Q: The target is the alkaline proteinase inhibitor/outer membrane lipoprotein Omp19 domain-containing protein.
Target sequence: MNTANRFIKAMACVVAVLFTTTESAMASSLMLLSPAQVAGNWTFYLQGAEQDACTVKLKKDRTFSAQARCLHAWLGRTPTTWSPTPDGILLIAKDGTQSLFLALREAGLYEGAVDGAKTLIMKRAHIQSVN
Starting binder: SLAELARIYAQFADRQLNLIEDMLAKNDKDYAELEKLAVVILEAFTIINNALKSIEPKTEEERREVKELWKTYYKLIERFKQAMIDIAKMPASS

Here is the predicted structure of the unmutated complex.
Amino acid sequence: MNTANRFIKAMACVVAVLFTTTESAMASSLMLLSPAQVAGNWTFYLQGAEQDACTVKLKKDRTFSAQARCLHAWLGRTPTTWSPTPDGILLIAKDGTQSLFLALREAGLYEGAVDGAKTLIMKRAHIQSVN
Amino acid sequence: SLAELARIYAQFADRQLNLIEDMLAKNDKDYAELEKLAVVILEAFTIINNALKSIEPKTEEERREVKELWKTYYKLIERFKQAMIDIAKMPASS
């Protein structure tokens, strides 16, 4: 009871600030990774099928190398751009619609659901364990 | 674009709301995590609002897109309000 009441009071204050403030700064806690931080070579594969992986270069201008054509088999279309989000990365089709969202699991590793039952892994290629 | 920015943060807020709703379904009383999620959703709402009110649509397609984004945003606000109410009503035992 007391914890819930303190939570309600705290959240009511936060909600009131949202509705009354007109000068809220851009939320720095939700900053996006820059294209330069995400750019580079990434290996894409279905979980459990790493032997069929495809390596794609994500370019600093938020486009893909031609190898992105390999993603068509999993996405139903070839993405043309990508965009970092606070919690992952979006792959975007030519018409501007989302082809796939991949959640950030750890540095250099994203995962997204495809076809409902399968998981697509996006893993940074130059981060390979040799030991 | 401002419409793309609003869409990115609306999808982000939706994902954070899903996490809160999952915690509610499990009666997860990690109030520190719930507060953290609520704060980032509110920050996302601020970004969405500023982006949407700055758009000056010039085509019928753009006007339709902005209208749909406002609808999405208002639905996210309603889900957020309900989530806050539901957190306040969580049973004492887990």
All structures here are computed, and every change in binding is a structure prediction model's judgment of that variant's interface, not a measurement. The first mutant combines Phe12Leu, Glu35Lys and Ala44Ser. What do those residues do beforehand?

A: Phe12, on the binder's helix 1, lies against the target's Leu30, Pro86 and Asp87. On helix 2, Glu35 has slight contact with the target's Met11, and Ala44 with its Leu30. The triple mutant is predicted to bind far worse, so the starting design remains the running best. The model no longer places the binder confidently, leaving no new contacts to read. Leucine is greasy but lacks phenylalanine's flat aromatic ring, which may matter beside Pro86, though the three changes can't be separated.

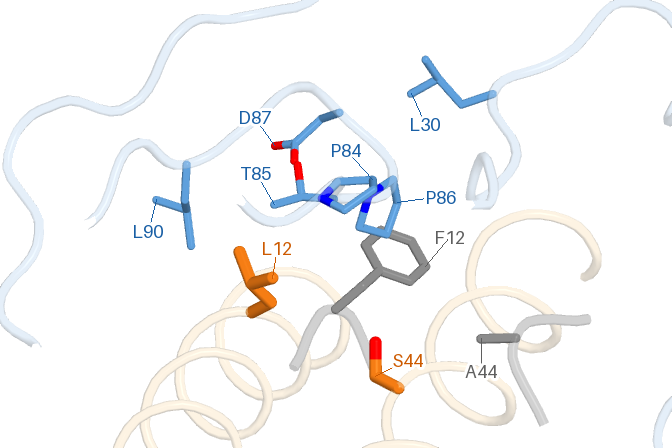
Close-up of Phe12Leu and Ala44Ser, with the old side chains gray, the new ones orange and the target's Leu30, Pro84, Thr85, Pro86, Asp87 and Leu90 blue. These views use one predicted model apiece and draw its polar contacts as dashes; the text follows the consensus of the predictions, so the two can differ.

Q: Next, Gln16Ile, Leu34Gly and Ala44Gln go together into the starting design. What is at stake?

A: Gln16, on helix 1, hydrogen-bonds to the target's Asp87. Leu34, on helix 2, has no steady target contact, and Ala44 only grazes Leu30. This mutant comes out far behind in the prediction and is dropped. Its placement is too uncertain to show what the new residues touch. One likely factor is that isoleucine's side chain cannot hydrogen-bond to Asp87, but the glycine or the bulkier glutamine could be just as damaging.

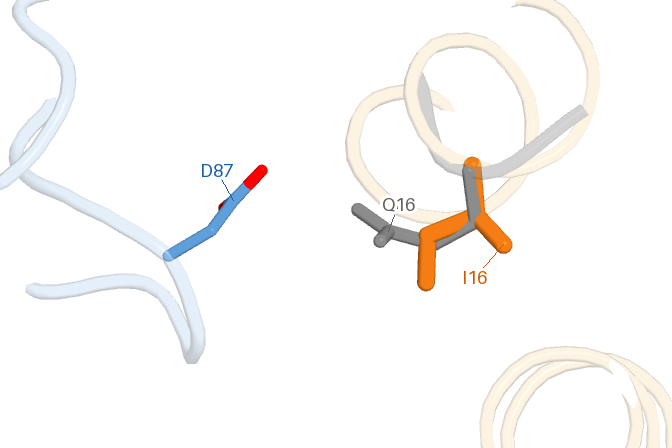
Close-up of Gln16Ile, with the variant laid onto the earlier design's pose and the target's Asp87 shown.

Q: What about Glu35Ser alone, swapping a charged residue for a small polar one?

A: In the starting design, Glu35 makes only light contact with the target's Met11. The change is predicted to be harmless: binding is about the same, and the running best stays as it was. Ser35 has no steady target contact, and the modelled pose shifts somewhat. Since Glu35 contributes little contact here, there is probably little to lose.

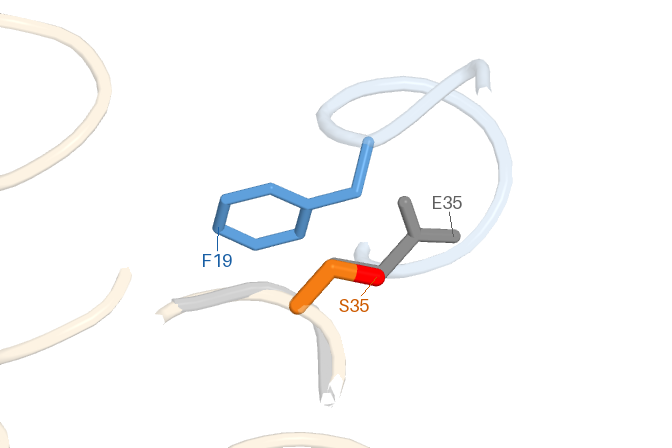
Close-up of Glu35Ser, with the old binder laid onto the new pose and the target's Phe19 shown.

Q: Now two neighbors on helix 2 change at once, Glu43Ala and Ala44Phe. What does the pair touch?

A: Glu43 lies against the target's Ala27 and Leu30 and hydrogen-bonds to Ser29, while Ala44 just reaches Leu30. Predicted affinity decreases sharply, so neither change is kept. No trustworthy pose remains for the new side chains. Alanine can't replace glutamate's side-chain hydrogen bond, which may be part of the cost. Phenylalanine is also far larger than the alanine it replaces, and the pair doesn't show which change matters more.

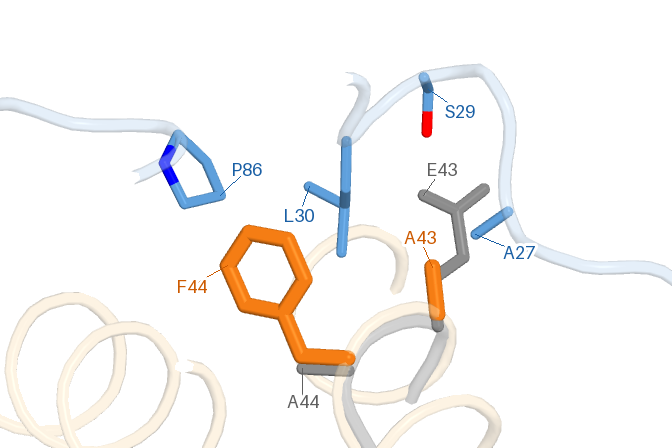
Close-up of Glu43Ala and Ala44Phe, with the variant laid onto the earlier design's pose and the target's Ala27, Ser29, Leu30 and Pro86 shown.

Q: The next mutant spreads its changes over all three helices: Arg15Met, Ala38Val and Lys81Ile.

A: Arg15, on helix 1, forms a salt bridge with the target's Asp87 and also rests on Phe101. Ala38, on helix 2, has slight contact with Met11, and Lys81, on helix 3, has no steady contact. The mutant is predicted to bind far worse, and the starting design stands. The model gives no reliable new contacts. Methionine is uncharged and can't keep the salt bridge, a plausible reason, although the other two changes may contribute.

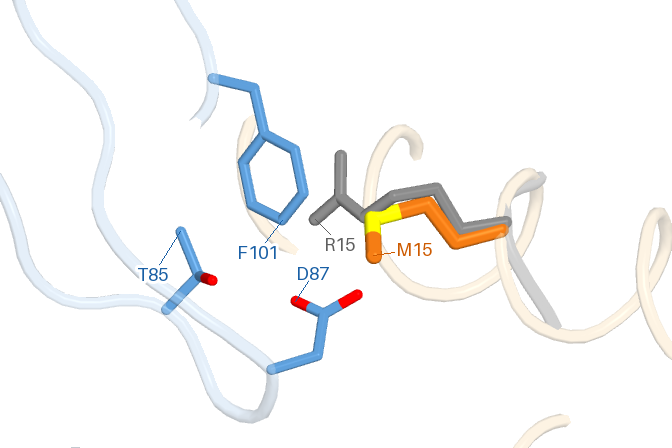
Close-up of Arg15Met, with the variant laid onto the earlier design's pose and the target's Thr85, Asp87 and Phe101 shown.

Q: Consider Leu42Ile, Glu43Trp and Ala88Ile, all at residues that already touch the target.

A: Leu42, on helix 2, sits against the target's Val14 and Leu18. Glu43 has the Ser29 hydrogen bond and its contacts with Ala27 and Leu30. Ala88, on helix 3, meets Ile8. The combination comes out behind in the prediction, plainly though less severely than the previous mutant, and is set aside. Where the new side chains settle is unclear. Both tryptophan and isoleucine are bulkier than the residues they replace at 43 and 88, so crowding is possible, but no single change can be blamed.

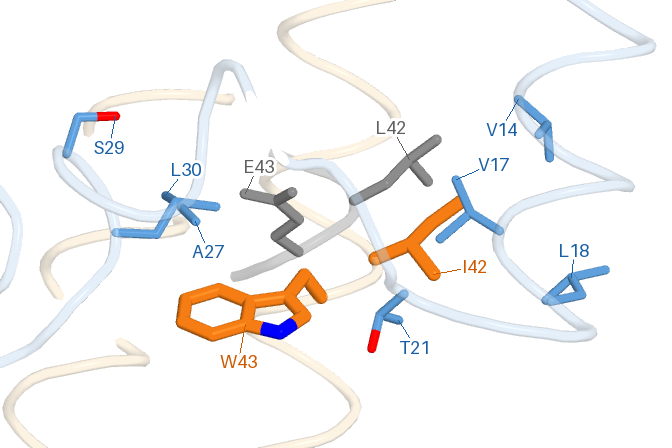
Close-up of Glu43Trp and Leu42Ile, with the target's Val14, Val17, Leu18, Thr21, Ala27, Ser29 and Leu30 shown.

Q: Arg15 changes again, this time to tyrosine, alongside Phe45Tyr. What does the second residue do?

A: Phe45, on helix 2, has no steady contact with the target, whereas Arg15 has its salt bridge to Asp87 and its contact with Phe101. The double mutant is predicted to be very harmful, and the running best is unchanged. Its pose can't be trusted in detail. Tyrosine might still suit Phe101, but it lacks the positive charge that pairs with Asp87. That is a likely cost, with Phe45Tyr a possible contributor.

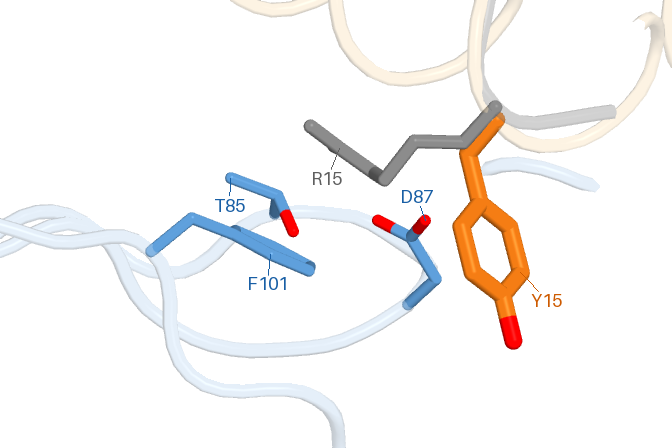
Close-up of Arg15Tyr, with the variant laid onto the earlier design's pose and the target's Thr85, Asp87 and Phe101 shown.

Q: What if Phe12 becomes charged, in a mutant with Phe12Glu, Phe45His and Phe80Tyr?

A: Phe12 fills the area by the target's Leu30, Pro86 and Asp87. Phe45 has no steady contact, and Phe80, on helix 3, only brushes Val15. Predicted affinity decreases greatly, so all three changes are discarded. The new contacts can't be assigned. Glutamate would bring a negative charge near Asp87, which is also negative, so repulsion is a reasonable suspicion, but three aromatic residues change at once.

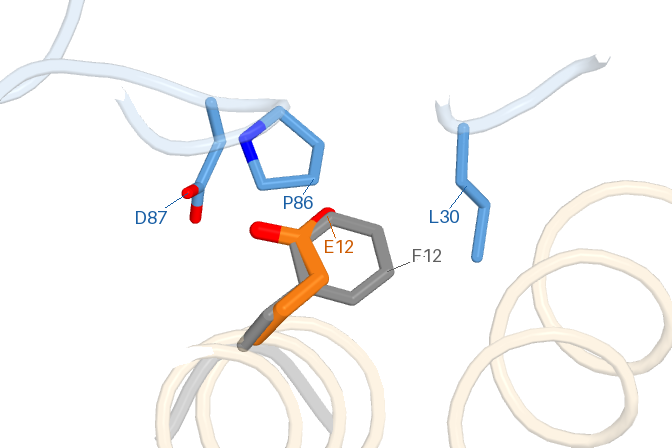
Close-up of Phe12Glu, with the variant laid onto the earlier design's pose and the target's Leu30, Pro86 and Asp87 shown.

Q: Here is a single change, Ile8Ser, on helix 1. What does Ile8 contribute?

A: It sits against the target's Thr85. Serine here is predicted to bind far worse, and Ile8 stays. With no other change present, the loss belongs to this position. The model can't place the mutant confidently, but serine is smaller and more polar, so it probably gives up greasy contact that isoleucine provides.

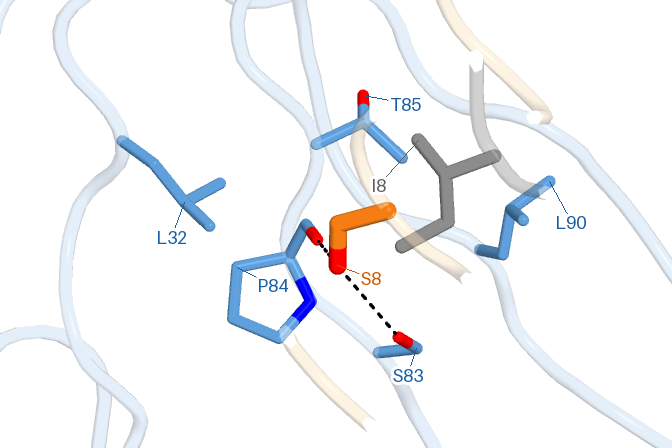
Close-up of Ile8Ser, with the target's Leu32, Ser83, Pro84, Thr85 and Leu90 shown.

Q: Then come Tyr9Phe, Arg15Lys and Phe80Asn. The first two look conservative on paper.

A: Tyr9 hydrogen-bonds through its side chain to the backbone of the target's Leu30 and also covers Leu30 and Pro86. Arg15 pairs with Asp87 and touches Phe101, while Phe80 has slight contact with Val15. The mutant falls far behind in the prediction and isn't adopted. No dependable contacts can be listed. Phenylalanine lacks the hydroxyl that tyrosine uses for its hydrogen bond, a likely loss. Lysine keeps the positive charge at 15, yet that doesn't rescue this combination.

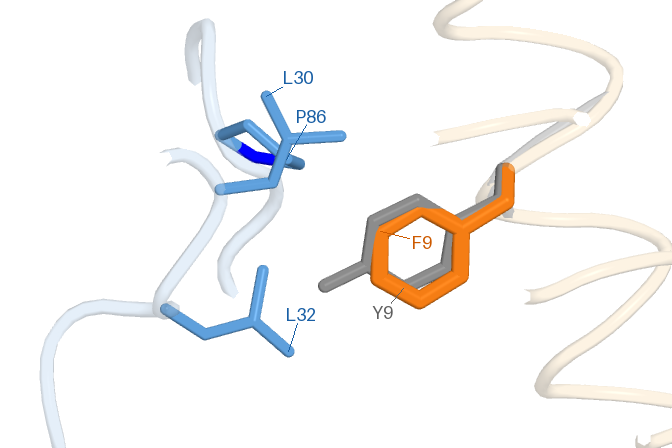
Close-up of Tyr9Phe, with the variant laid onto the earlier design's pose and the target's Leu30, Leu32 and Pro86 shown.

Q: Two helix 3 residues change next, Tyr74Phe and Ile85Ala. Do they touch the target?

A: Neither has a steady target contact in the starting design. Together they are predicted to bind better, so both are carried forward in a new running best. The pose shifts: Phe74 now rests on the target's Leu18, and Ala85 lightly meets Met11, while Leu42 loses its contact with Leu18. Less polar and less bulky side chains may let helix 3 sit better against this greasy surface, but the two effects aren't separated.

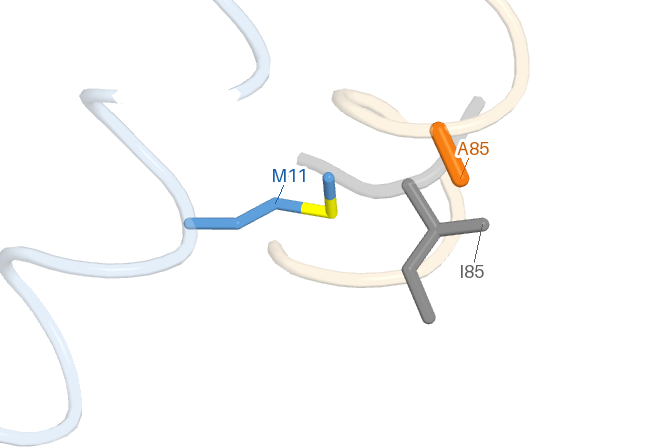
Close-up of Ile85Ala, with the target's Met11 shown.

Q: On that updated design, Phe12Glu returns, now with Ile77Phe. What does Ile77 touch?

A: Ile77, on helix 3, lies against the target's Val14 and Leu18, and Phe12 keeps its place by Leu30, Pro86 and Asp87. The pair is predicted to be strongly harmful and is rejected. Once more, the binder has no settled position to inspect. A negative charge near Asp87 remains a plausible problem, while the larger ring at 77 may also fit poorly.

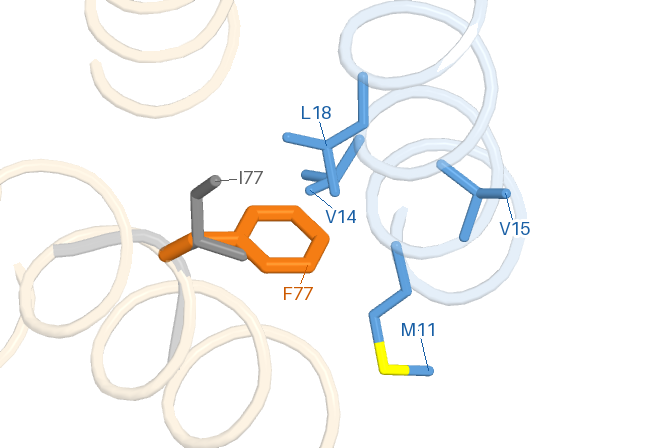
Close-up of Ile77Phe, with the variant laid onto the earlier design's pose and the target's Met11, Val14, Val15 and Leu18 shown.

Q: What do Lys53Arg, Lys81Leu and Pro91Ala do to the running best?

A: Beforehand, Lys53 on helix 2 and Pro91 on helix 3 have no steady target contact, and Lys81 on helix 3 only grazes Met11. The triple mutant comes out ahead in the prediction, and all three changes are kept. Arg53's side chain hydrogen-bonds to the backbone of the target's Leu18, Leu81 covers Met11 and Val14, and Ala91 touches Thr3 and Ala4. Leucine's greasy side chain should suit Met11 and Val14 better than a charged lysine, though the gain belongs to the group.

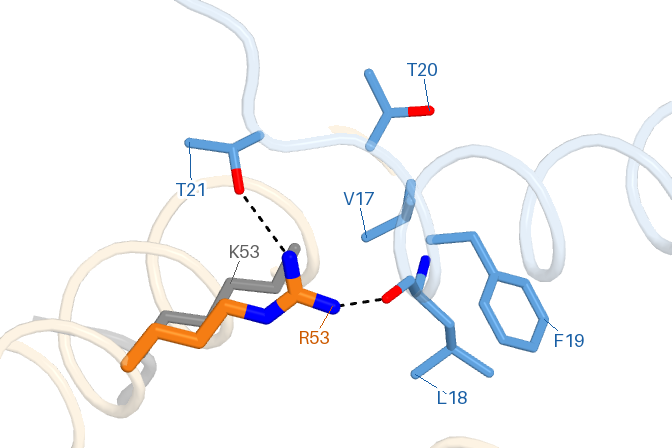
Close-up of Lys53Arg, with the target's Val17, Leu18, Phe19, Thr20 and Thr21 shown.

Q: Next are Gln11Gly, on helix 1, and Glu65Gln, on helix 3.

A: Gln11 has marginal contact with the target's Leu90, and Glu65 has no steady contact. Predicted affinity increases, so both changes join the running best. Neither Gly11 nor Gln65 has a steady target contact, so the contacts don't explain the gain, nor do they show which change helps.

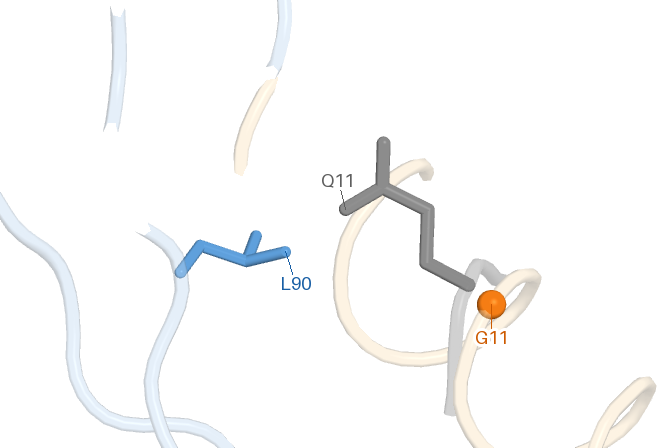
Close-up of Gln11Gly, with the target's Leu90 shown.

Q: Phe12Leu now comes back with Ile47Val and Ala85Thr. What is there to lose?

A: Phe12 still covers Leu30, Pro86 and Asp87. Ile47, on helix 2, has slight contact with Leu30, and Ala85 now sits firmly against Met11. The mutant is predicted to bind far worse, so the running best is retained. Its new contacts are unresolved. Losing the aromatic ring at 12 may again be costly, but threonine at 85 is bulkier and more polar than alanine and could also hurt.

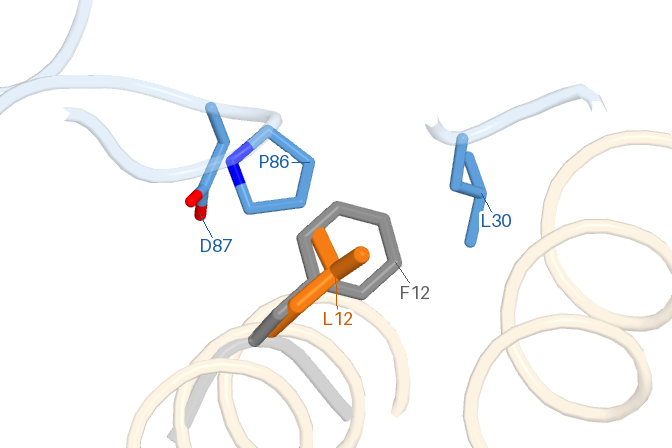
Close-up of Phe12Leu, with the variant laid onto the earlier design's pose and the target's Leu30, Pro86 and Asp87 shown.

Q: And Tyr73Phe alone, on helix 3?

A: Tyr73 lies against the target's Leu18. Removing its hydroxyl is predicted to be helpful, and Phe73 enters the running best. It keeps the contact with Leu18, so the gain may come from a less polar side chain beside a greasy residue. Because the change stands alone, the improvement can be assigned to it.

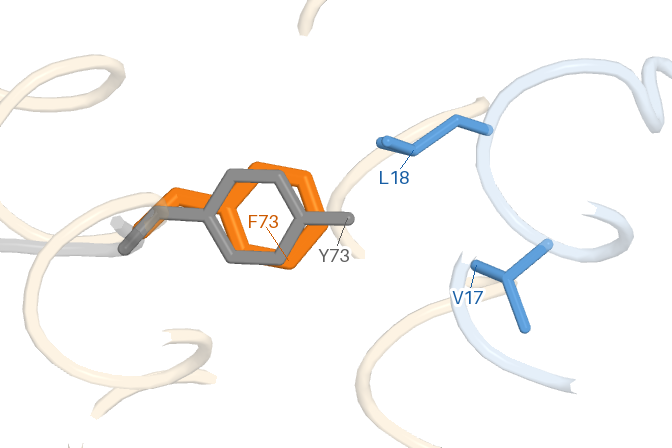
Close-up of Tyr73Phe, with the target's Val17 and Leu18 shown.

Q: Which design is best overall?

A: It is this last one, carrying Gln11Gly, Lys53Arg, Glu65Gln, Tyr73Phe, Tyr74Phe, Lys81Leu, Ile85Ala and Pro91Ala. It is predicted to bind far better than the starting design.
Final binder: SLAELARIYAGFADRQLNLIEDMLAKNDKDYAELEKLAVVILEAFTIINNALRSIEPKTEEERRQVKELWKTFFKLIERFLQAMADIAKMAASS

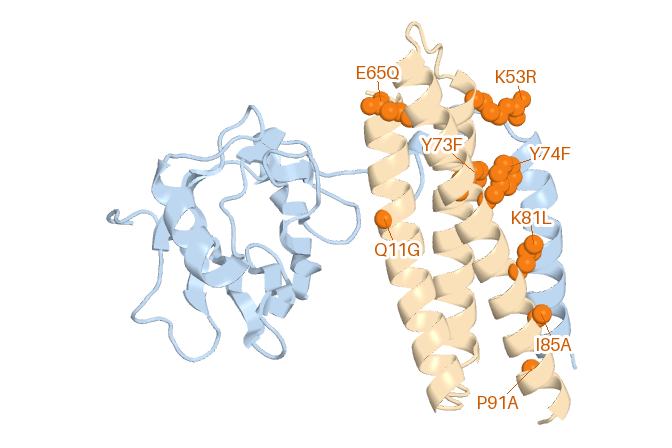
The whole final complex, with the target pale blue, the binder pale orange and the side chains that differ from the start shown as orange spheres.

Q: What, then, does this target want from a binder?

A: The predictions favor two kinds of contact. Helix 1 meets the target's loops. Position 8 needs a greasy side chain, the clearest lesson there because serine fails alone. Tyr9 offers both a ring and a hydrogen bond, Phe12 an aromatic surface, Arg15 a positive charge for Asp87, and Gln16 a hydrogen bond to Asp87. Every replacement tried at 9, 12, 15 and 16 fares far worse, but always in company, so these needs are likely rather than proven.

Helices 2 and 3 cover the target's greasy helical surface, including Phe7, Met11, Val14 and Leu18. Phenylalanine at 73 is favored on its own evidence. Phenylalanine at 74, leucine at 81 and small alanines at 85 and 91 are supported only as parts of winning groups. Arginine at 53 adds a polar anchor at Leu18's backbone. Glu35 tolerates serine in the starting design, but in the final model it forms a salt bridge with Arg6, so that tolerance may no longer hold.

What to avoid is a polar residue at 8 and, more tentatively, a negative charge at 12, loss of the positive charge at 15, or added bulk at 44 and 88.